Nanobody design against a SnoaL-like domain-containing protein

The target was a SnoaL-like domain-containing protein from Sphingomonadales.

Target sequence: MFTGPLEDRLAIHELNGTYADGVVRADAETWASVWAEDADWDLMGHQTHGRDAIVAFWKGAMGGLQAVSFHCVPCMIEVTGNTAKSRVQTQEILKPRDGKARHVGGLYEDELRKVDGRWLFTSRTFKIIAEFGVEG

Starting nanobody sequence: EVQLVESGGGLVQPGRSLTLSCAASGFTFSDYVMGWYRQAPGKQRELVAAIGDDDPAYADSVKGRFTISRDNAKNSIYLQMNSLRPEDTALYYCAAYSAWTKQSYWGQGTQVTVSS

Structure prediction before any mutation:
């Protein structure tokens, strides 16, 4: 379900696009731009607080990968004034520097805040929904 | 088997220093982002510091006092804790994360107690 002003919902769709663009291009500045300064990022229980820490953690984590294909689709956005919640389905192909690529389907549950006219993620919680087999 | 073994905890007076160490085995160490987390009684576990291939990151409460470092040749990370305060008292955990496996590994923890 999508509720709230169209301009806010569109901006949140584009914010998810910016996130994906940063991942695929391995561009830390683009990826950092989607996060509130005080954001929380929870990856399957591995929690990181603060944009600078999140970006540093992400850079380290991405260092083990040769390439990432990242696709995401918001499937729920609920805007209330200057805050929002969203649920975003993800599909990732992760190519390690050595080994087989892995296909992971996941879900982000998000909280967002509008700050100085821009929407930013204040919380993203990621869980794996399904993955294709690692056959050998 | 993956193992993360912390050491270096203890009882110290406020204003003093400690160095924590974590030795890792069972995975390709250079492919993981490493971190120190802590959990005080009655509180949620929180990130203290993290380090991958780039600049380290720190919780606001420890910036300027704590330094994380990484030695890939020894499969180890360290946490230099200076100017310790009673609120730094916690069980300190070593952690590892891989973006490819999307799994975290955790050590058993080493206790740091800062008390007069």

All structures and binding effects described here were predicted by computation, and none was measured in a laboratory.

The first variant carried W100L in the binder's CDR3, where the tryptophan lay against target L65, L94, P96 and R102 and hydrogen-bonded with target K100 and R102. Predicted affinity was higher, and this became the parent sequence. Leucine kept the packing on L94, P96 and R102, and binder Y37 gained a hydrogen bond to target T48. The large ring and the hydrogen bonds at position 100 appeared dispensable.

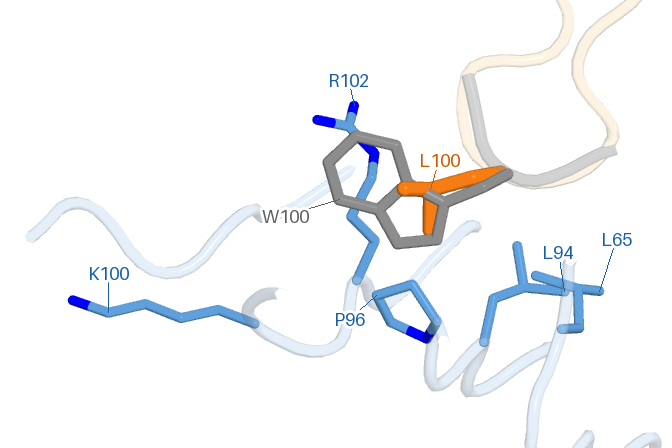
W100L, with the old side chain in gray, the new one in orange and target L65, L94, P96, K100 and R102 in blue. Each close-up shows one of several predicted models, with close polar atoms joined by dashes; the text follows the consensus of the predictions, so the two can differ.

V33A in CDR1 was paired with S104K in CDR3. The valine had rested on target F57, G60 and A61, and the serine on target H46. The pair came out behind in the prediction. Alanine reached only G60, while lysine still touched H46. Binder Y97 lost contact with H46, and binder Q44 lost its hydrogen bond to target H49. Thinner packing on the target helix may have contributed.

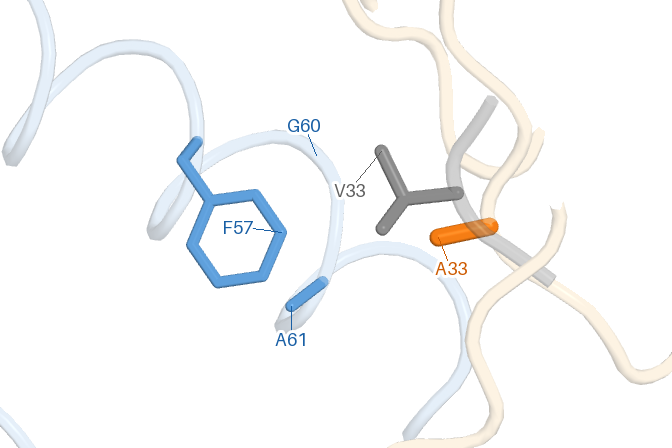
V33A beside target F57, G60 and A61.

S104K was tried again with D53T in CDR2, replacing the serine on target H46 and an aspartate on target G63. Predicted affinity was far lower. No reliable binding arrangement emerged, leaving no contacts to explain the drop.

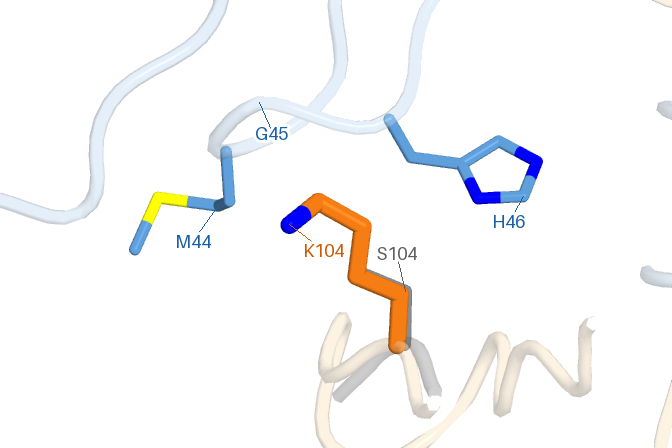
S104K near target M44, G45 and H46.

V33D and K102L changed the valine on target F57, G60 and A61 and a CDR3 lysine that formed a salt bridge with target E92 and lay across F126 and I128. The result was a large predicted loss, and the binder could not be placed with confidence. Putting a charge on a nonpolar patch and removing E92's partner were both plausible costs.

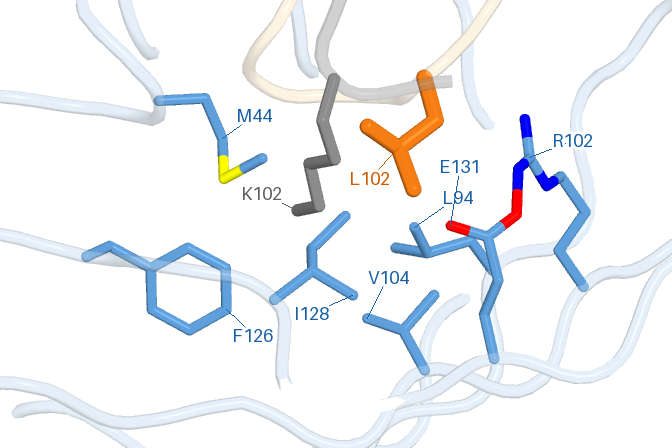
K102L among target M44, L94, V104, F126 and I128.

Y97S replaced a CDR3 tyrosine seated among target L43, H46, F57 and A61. This variant was a much poorer predicted binder, with no dependable model of the complex. Serine was probably too small and polar to fill this largely hydrophobic site.

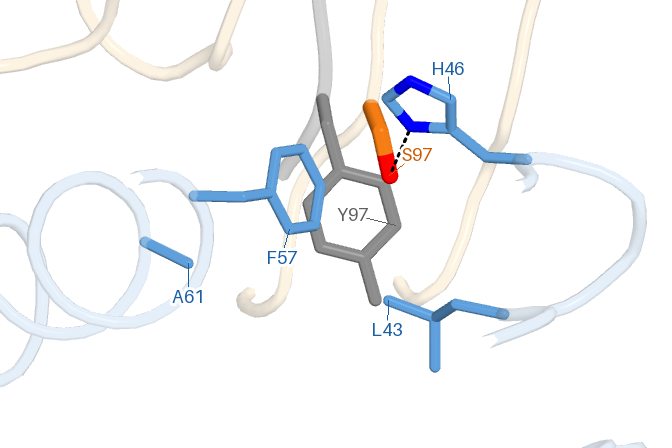
Y97S with target L43, H46, F57 and A61.

In CDR2, D54W replaced an aspartate that only grazed target K59 and G63. The mutation was predicted to diminish binding. Tryptophan found no lasting contact, and the bond from binder Y37 to target T48 disappeared, so the added bulk seemed to bring nothing at this edge.

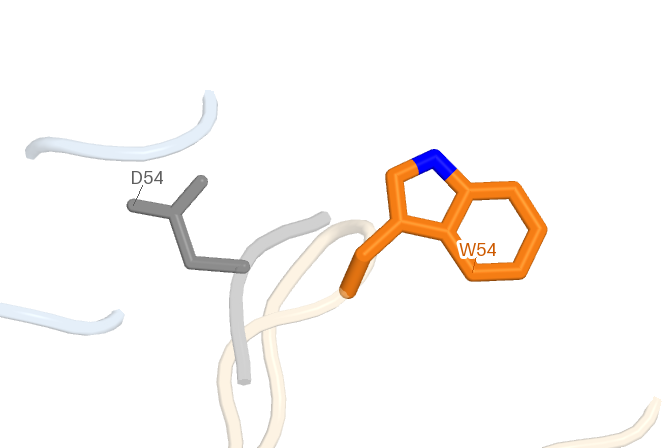
D54W, with the old binder laid onto the new pose and no target residue close enough to draw.

Y97W and S104D altered the tyrosine on target L43, H46, F57 and A61 and the serine beside H46. Together they gave lower predicted affinity. Tryptophan touched the same residues and aspartate hydrogen-bonded to H46, but the framework bonds from binder Y37 and Q44 to target T48 and H49 were lost. The larger ring may have nudged the framework, although the new charge could also have been responsible.

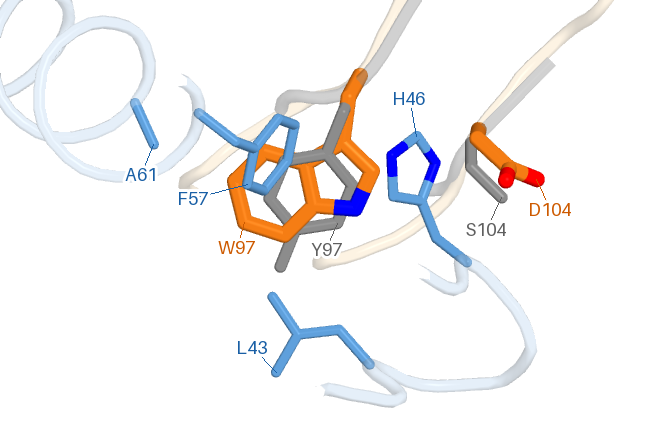
Y97W and S104D beside target L43, H46, F57 and A61.

A95D changed a CDR3 alanine in marginal contact with target H46. Predicted binding was about the same, and the parent sequence was retained. The aspartate formed a hydrogen bond to H46, which perhaps only repaid the cost of drawing a charged group away from water.

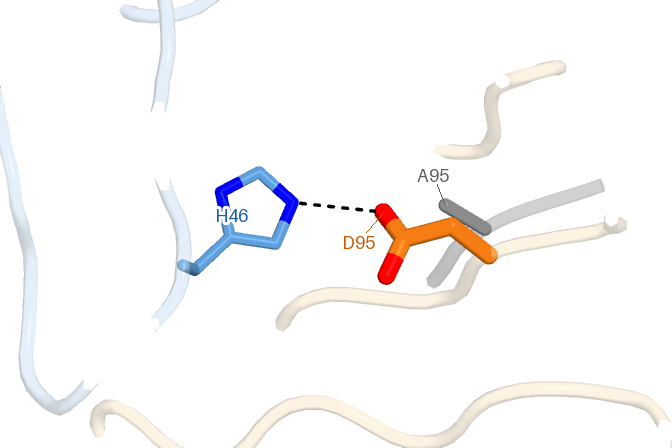
A95D next to target H46.

A99V and L100H changed neighbors in CDR3, the alanine touching target A61 and L65 and the leucine touching target L94, P96 and R102. The variant fell far behind in the prediction. Valine kept only A61, and histidine packed only on P96, with a backbone hydrogen bond to R102. Binder Y97 also lost target A61, suggesting that the loop sat less snugly, though neither mutation was tested alone.

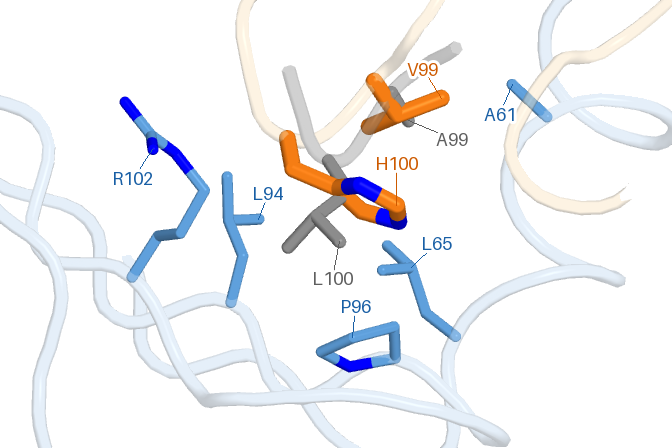
A99V and L100H with target A61, L65, L94, P96 and R102.

Y97R put arginine in place of the tyrosine lying on target L43, H46, F57 and A61. It was predicted to diminish binding sharply, and no trustworthy placement of the binder was found. Arginine offered length, but its charge was probably hard to bury among these side chains.

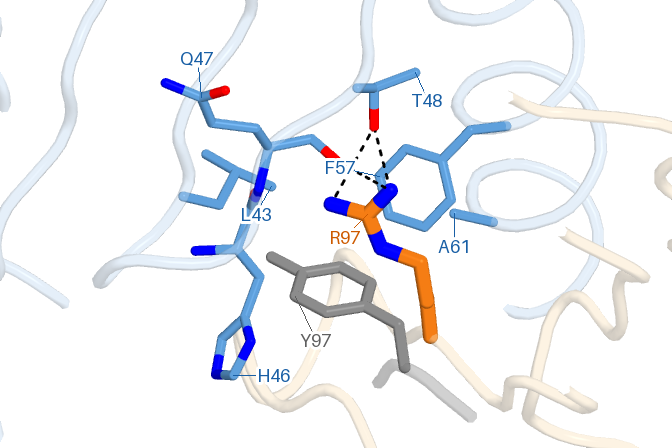
Y97R near target L43, H46, Q47, T48, F57 and A61.

K102W and S104T replaced the lysine on target E92, F126 and I128 and the serine on target H46. A large predicted loss followed. Tryptophan spread over target L43, M44, E92, L94, V104, F126 and I128, and threonine hydrogen-bonded to H46. However, the salt bridge was gone, binder L100 lost target L94, and the framework bonds to target T48 and H49 broke. Covering E92 without a polar partner may have outweighed the broader packing, but threonine's share remained unknown.

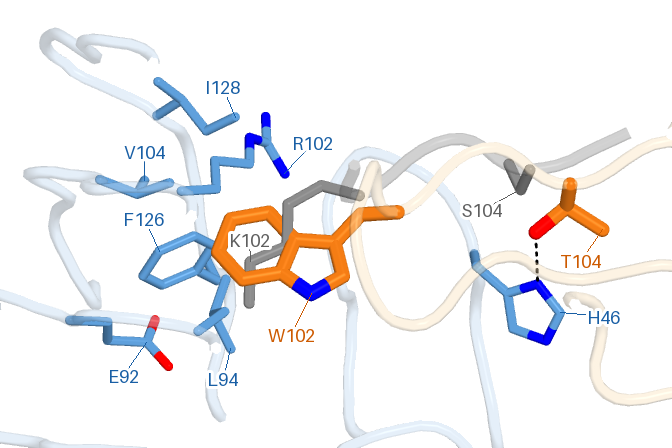
K102W and S104T with target H46, E92, L94, F126 and I128.

Y97L and L100S replaced the tyrosine on target L43, H46, F57 and A61 and the leucine on target L94, P96 and R102. Predicted affinity was far higher, and both entered the parent sequence. Binder L97 packed on target L43, M44, H46 and F57, while S100 touched only target P96. Binder L47 gained a backbone-to-backbone hydrogen bond with target Q47 and packing on T48, and binder A50 reached target F57. The bonds from binder Y37 and Q44 to target T48 and H49 were lost, as was binder V33's contact with target G60. A compact hydrophobe at 97 may have let the framework settle against the target strand, although the two mutations were not separated.

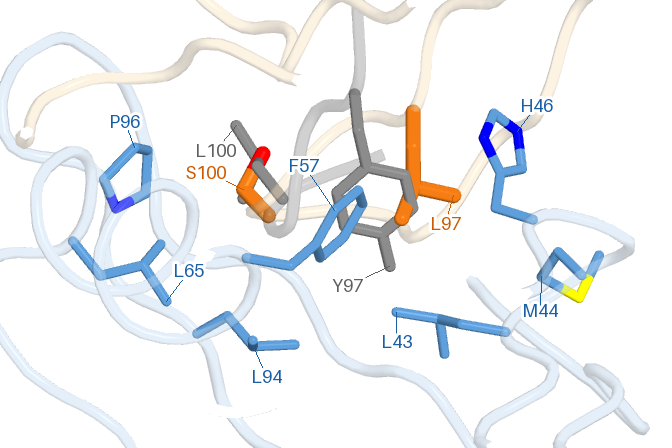
Y97L and L100S among target L43, M44, H46, F57, L94 and P96.

D31Y changed a CDR1 aspartate that just brushed target D98. The variant was a far poorer predicted binder. Tyrosine packed on D98, and binder V33, S100 and T101 picked up contacts, but binder D53, D54 and A57 lost theirs with target G60, K59 and F57, respectively. Accommodating the ring seemed to pull CDR2 away from the target helix.

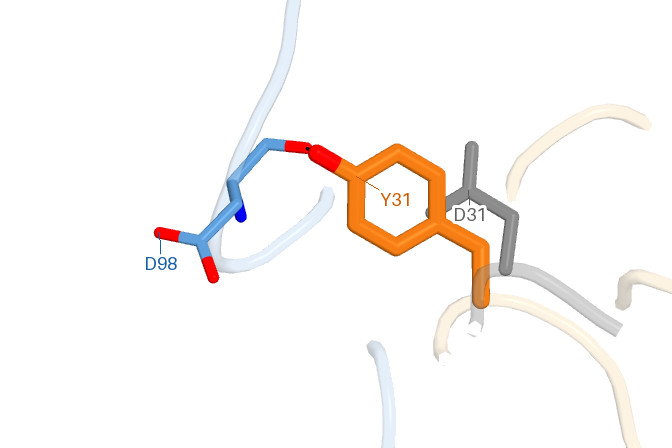
D31Y beside target D98.

D53S came with S100E. The aspartate had touched target G63 and shared a backbone hydrogen bond with G60, and the serine had touched target P96. This pair came out behind in the prediction. Those contacts all persisted, and binder S53 added hydrogen bonds to the backbone of target G60 and G64, so the contacts did not explain the result.

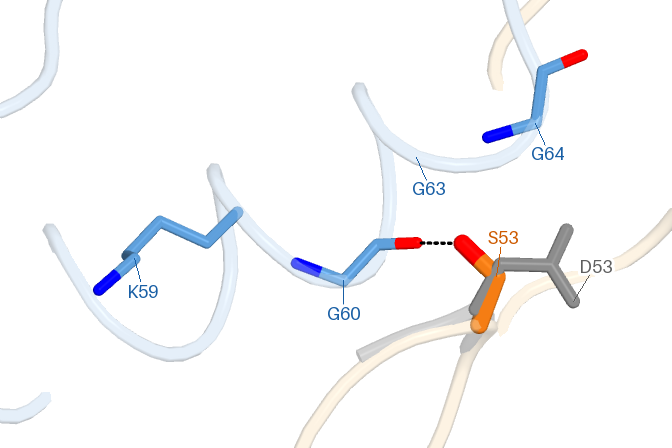
D53S with target K59, G60, G63 and G64.

T101Y and S104T altered a CDR3 threonine resting on target R102 and the serine, which by then hydrogen-bonded to target H46 and the M44 backbone. Predicted affinity was much lower. The binder shifted, with tyrosine reaching target L43, L94, F126 and I128 and bonding to E92, while T104 merely packed on target H46. Despite new contacts elsewhere, binder L47 lost target Q47 and T48, and binder A50 lost target F57. Reaching that patch from position 101 may have unseated the framework, though the lost serine bonds could also have mattered.

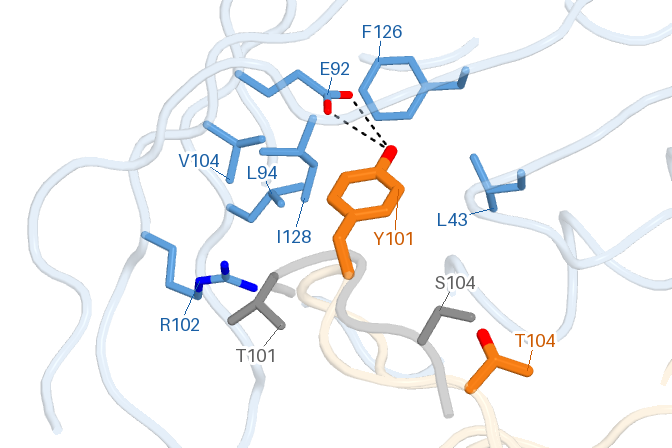
T101Y and S104T with target L43, E92, L94, R102, F126 and I128.

V33Q and K102Y replaced the valine on target F57 and A61 and the lysine on target E92, F126 and I128. The combination was predicted to boost binding and was kept. Glutamine packed on F57, G60 and A61 and hydrogen-bonded to the backbone of F57 and A61. Tyrosine covered target L43, M44, E92, L94, V104, F126 and I128, as tryptophan had, but also hydrogen-bonded to E92. Binder L47 gained contact with target F57. Either mutation could have helped by combining packing with a well-placed polar group.

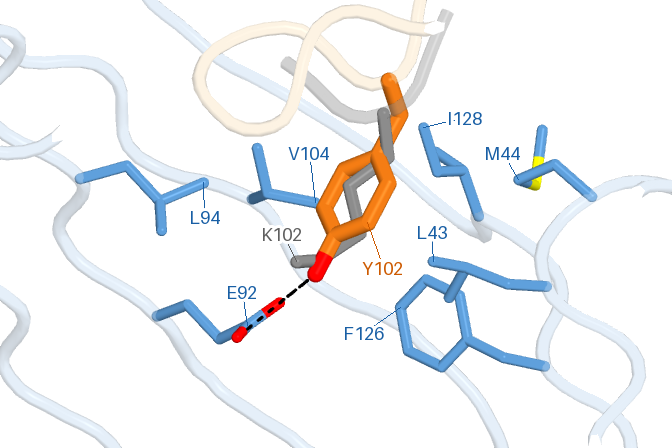
K102Y among target L43, M44, E92, L94, V104, F126 and I128.

This variant was the best overall. It carried V33Q, Y97L, W100S and K102Y relative to the start, had far higher predicted affinity, and formed a confidently modelled interface.

Final sequence: EVQLVESGGGLVQPGRSLTLSCAASGFTFSDYQMGWYRQAPGKQRELVAAIGDDDPAYADSVKGRFTISRDNAKNSIYLQMNSLRPEDTALYYCAALSASTYQSYWGQGTQVTVSS

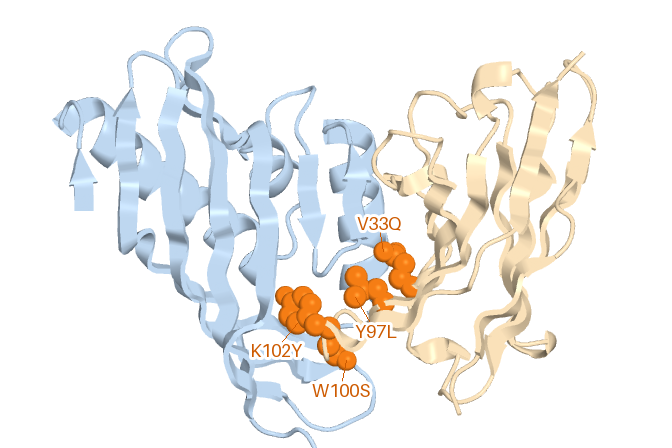
The whole final complex, with the target in pale blue, the binder in pale orange and the side chains that differ from the start as orange spheres.

The predictions favored a hydrophobic residue at binder position 97 against target L43, H46 and F57, with leucine in the best designs. At 102 they favored a polar partner for target E92 that also covered the nearby nonpolar strand surface, as tyrosine did. At 33 the best design had a neutral side chain long enough to pack on the target helix and bond to its backbone. Binder Y37 and S104 held target H46, binder L47 paired with the target strand at Q47, and the small binder A99 fitted against target A61 and L65. Position 100 needed no large side chain. Several of these preferences rested on paired mutations.

The predictions disfavored serine or arginine at binder position 97 and bulky aromatics at the peripheral positions 31 and 54. Every variant that replaced binder S104 also fell behind, though always alongside another mutation. Added contacts alone were a poor guide to predicted binding, particularly when they came at the expense of CDR2's hold on the target helix or the framework's backbone pairing with the target strand.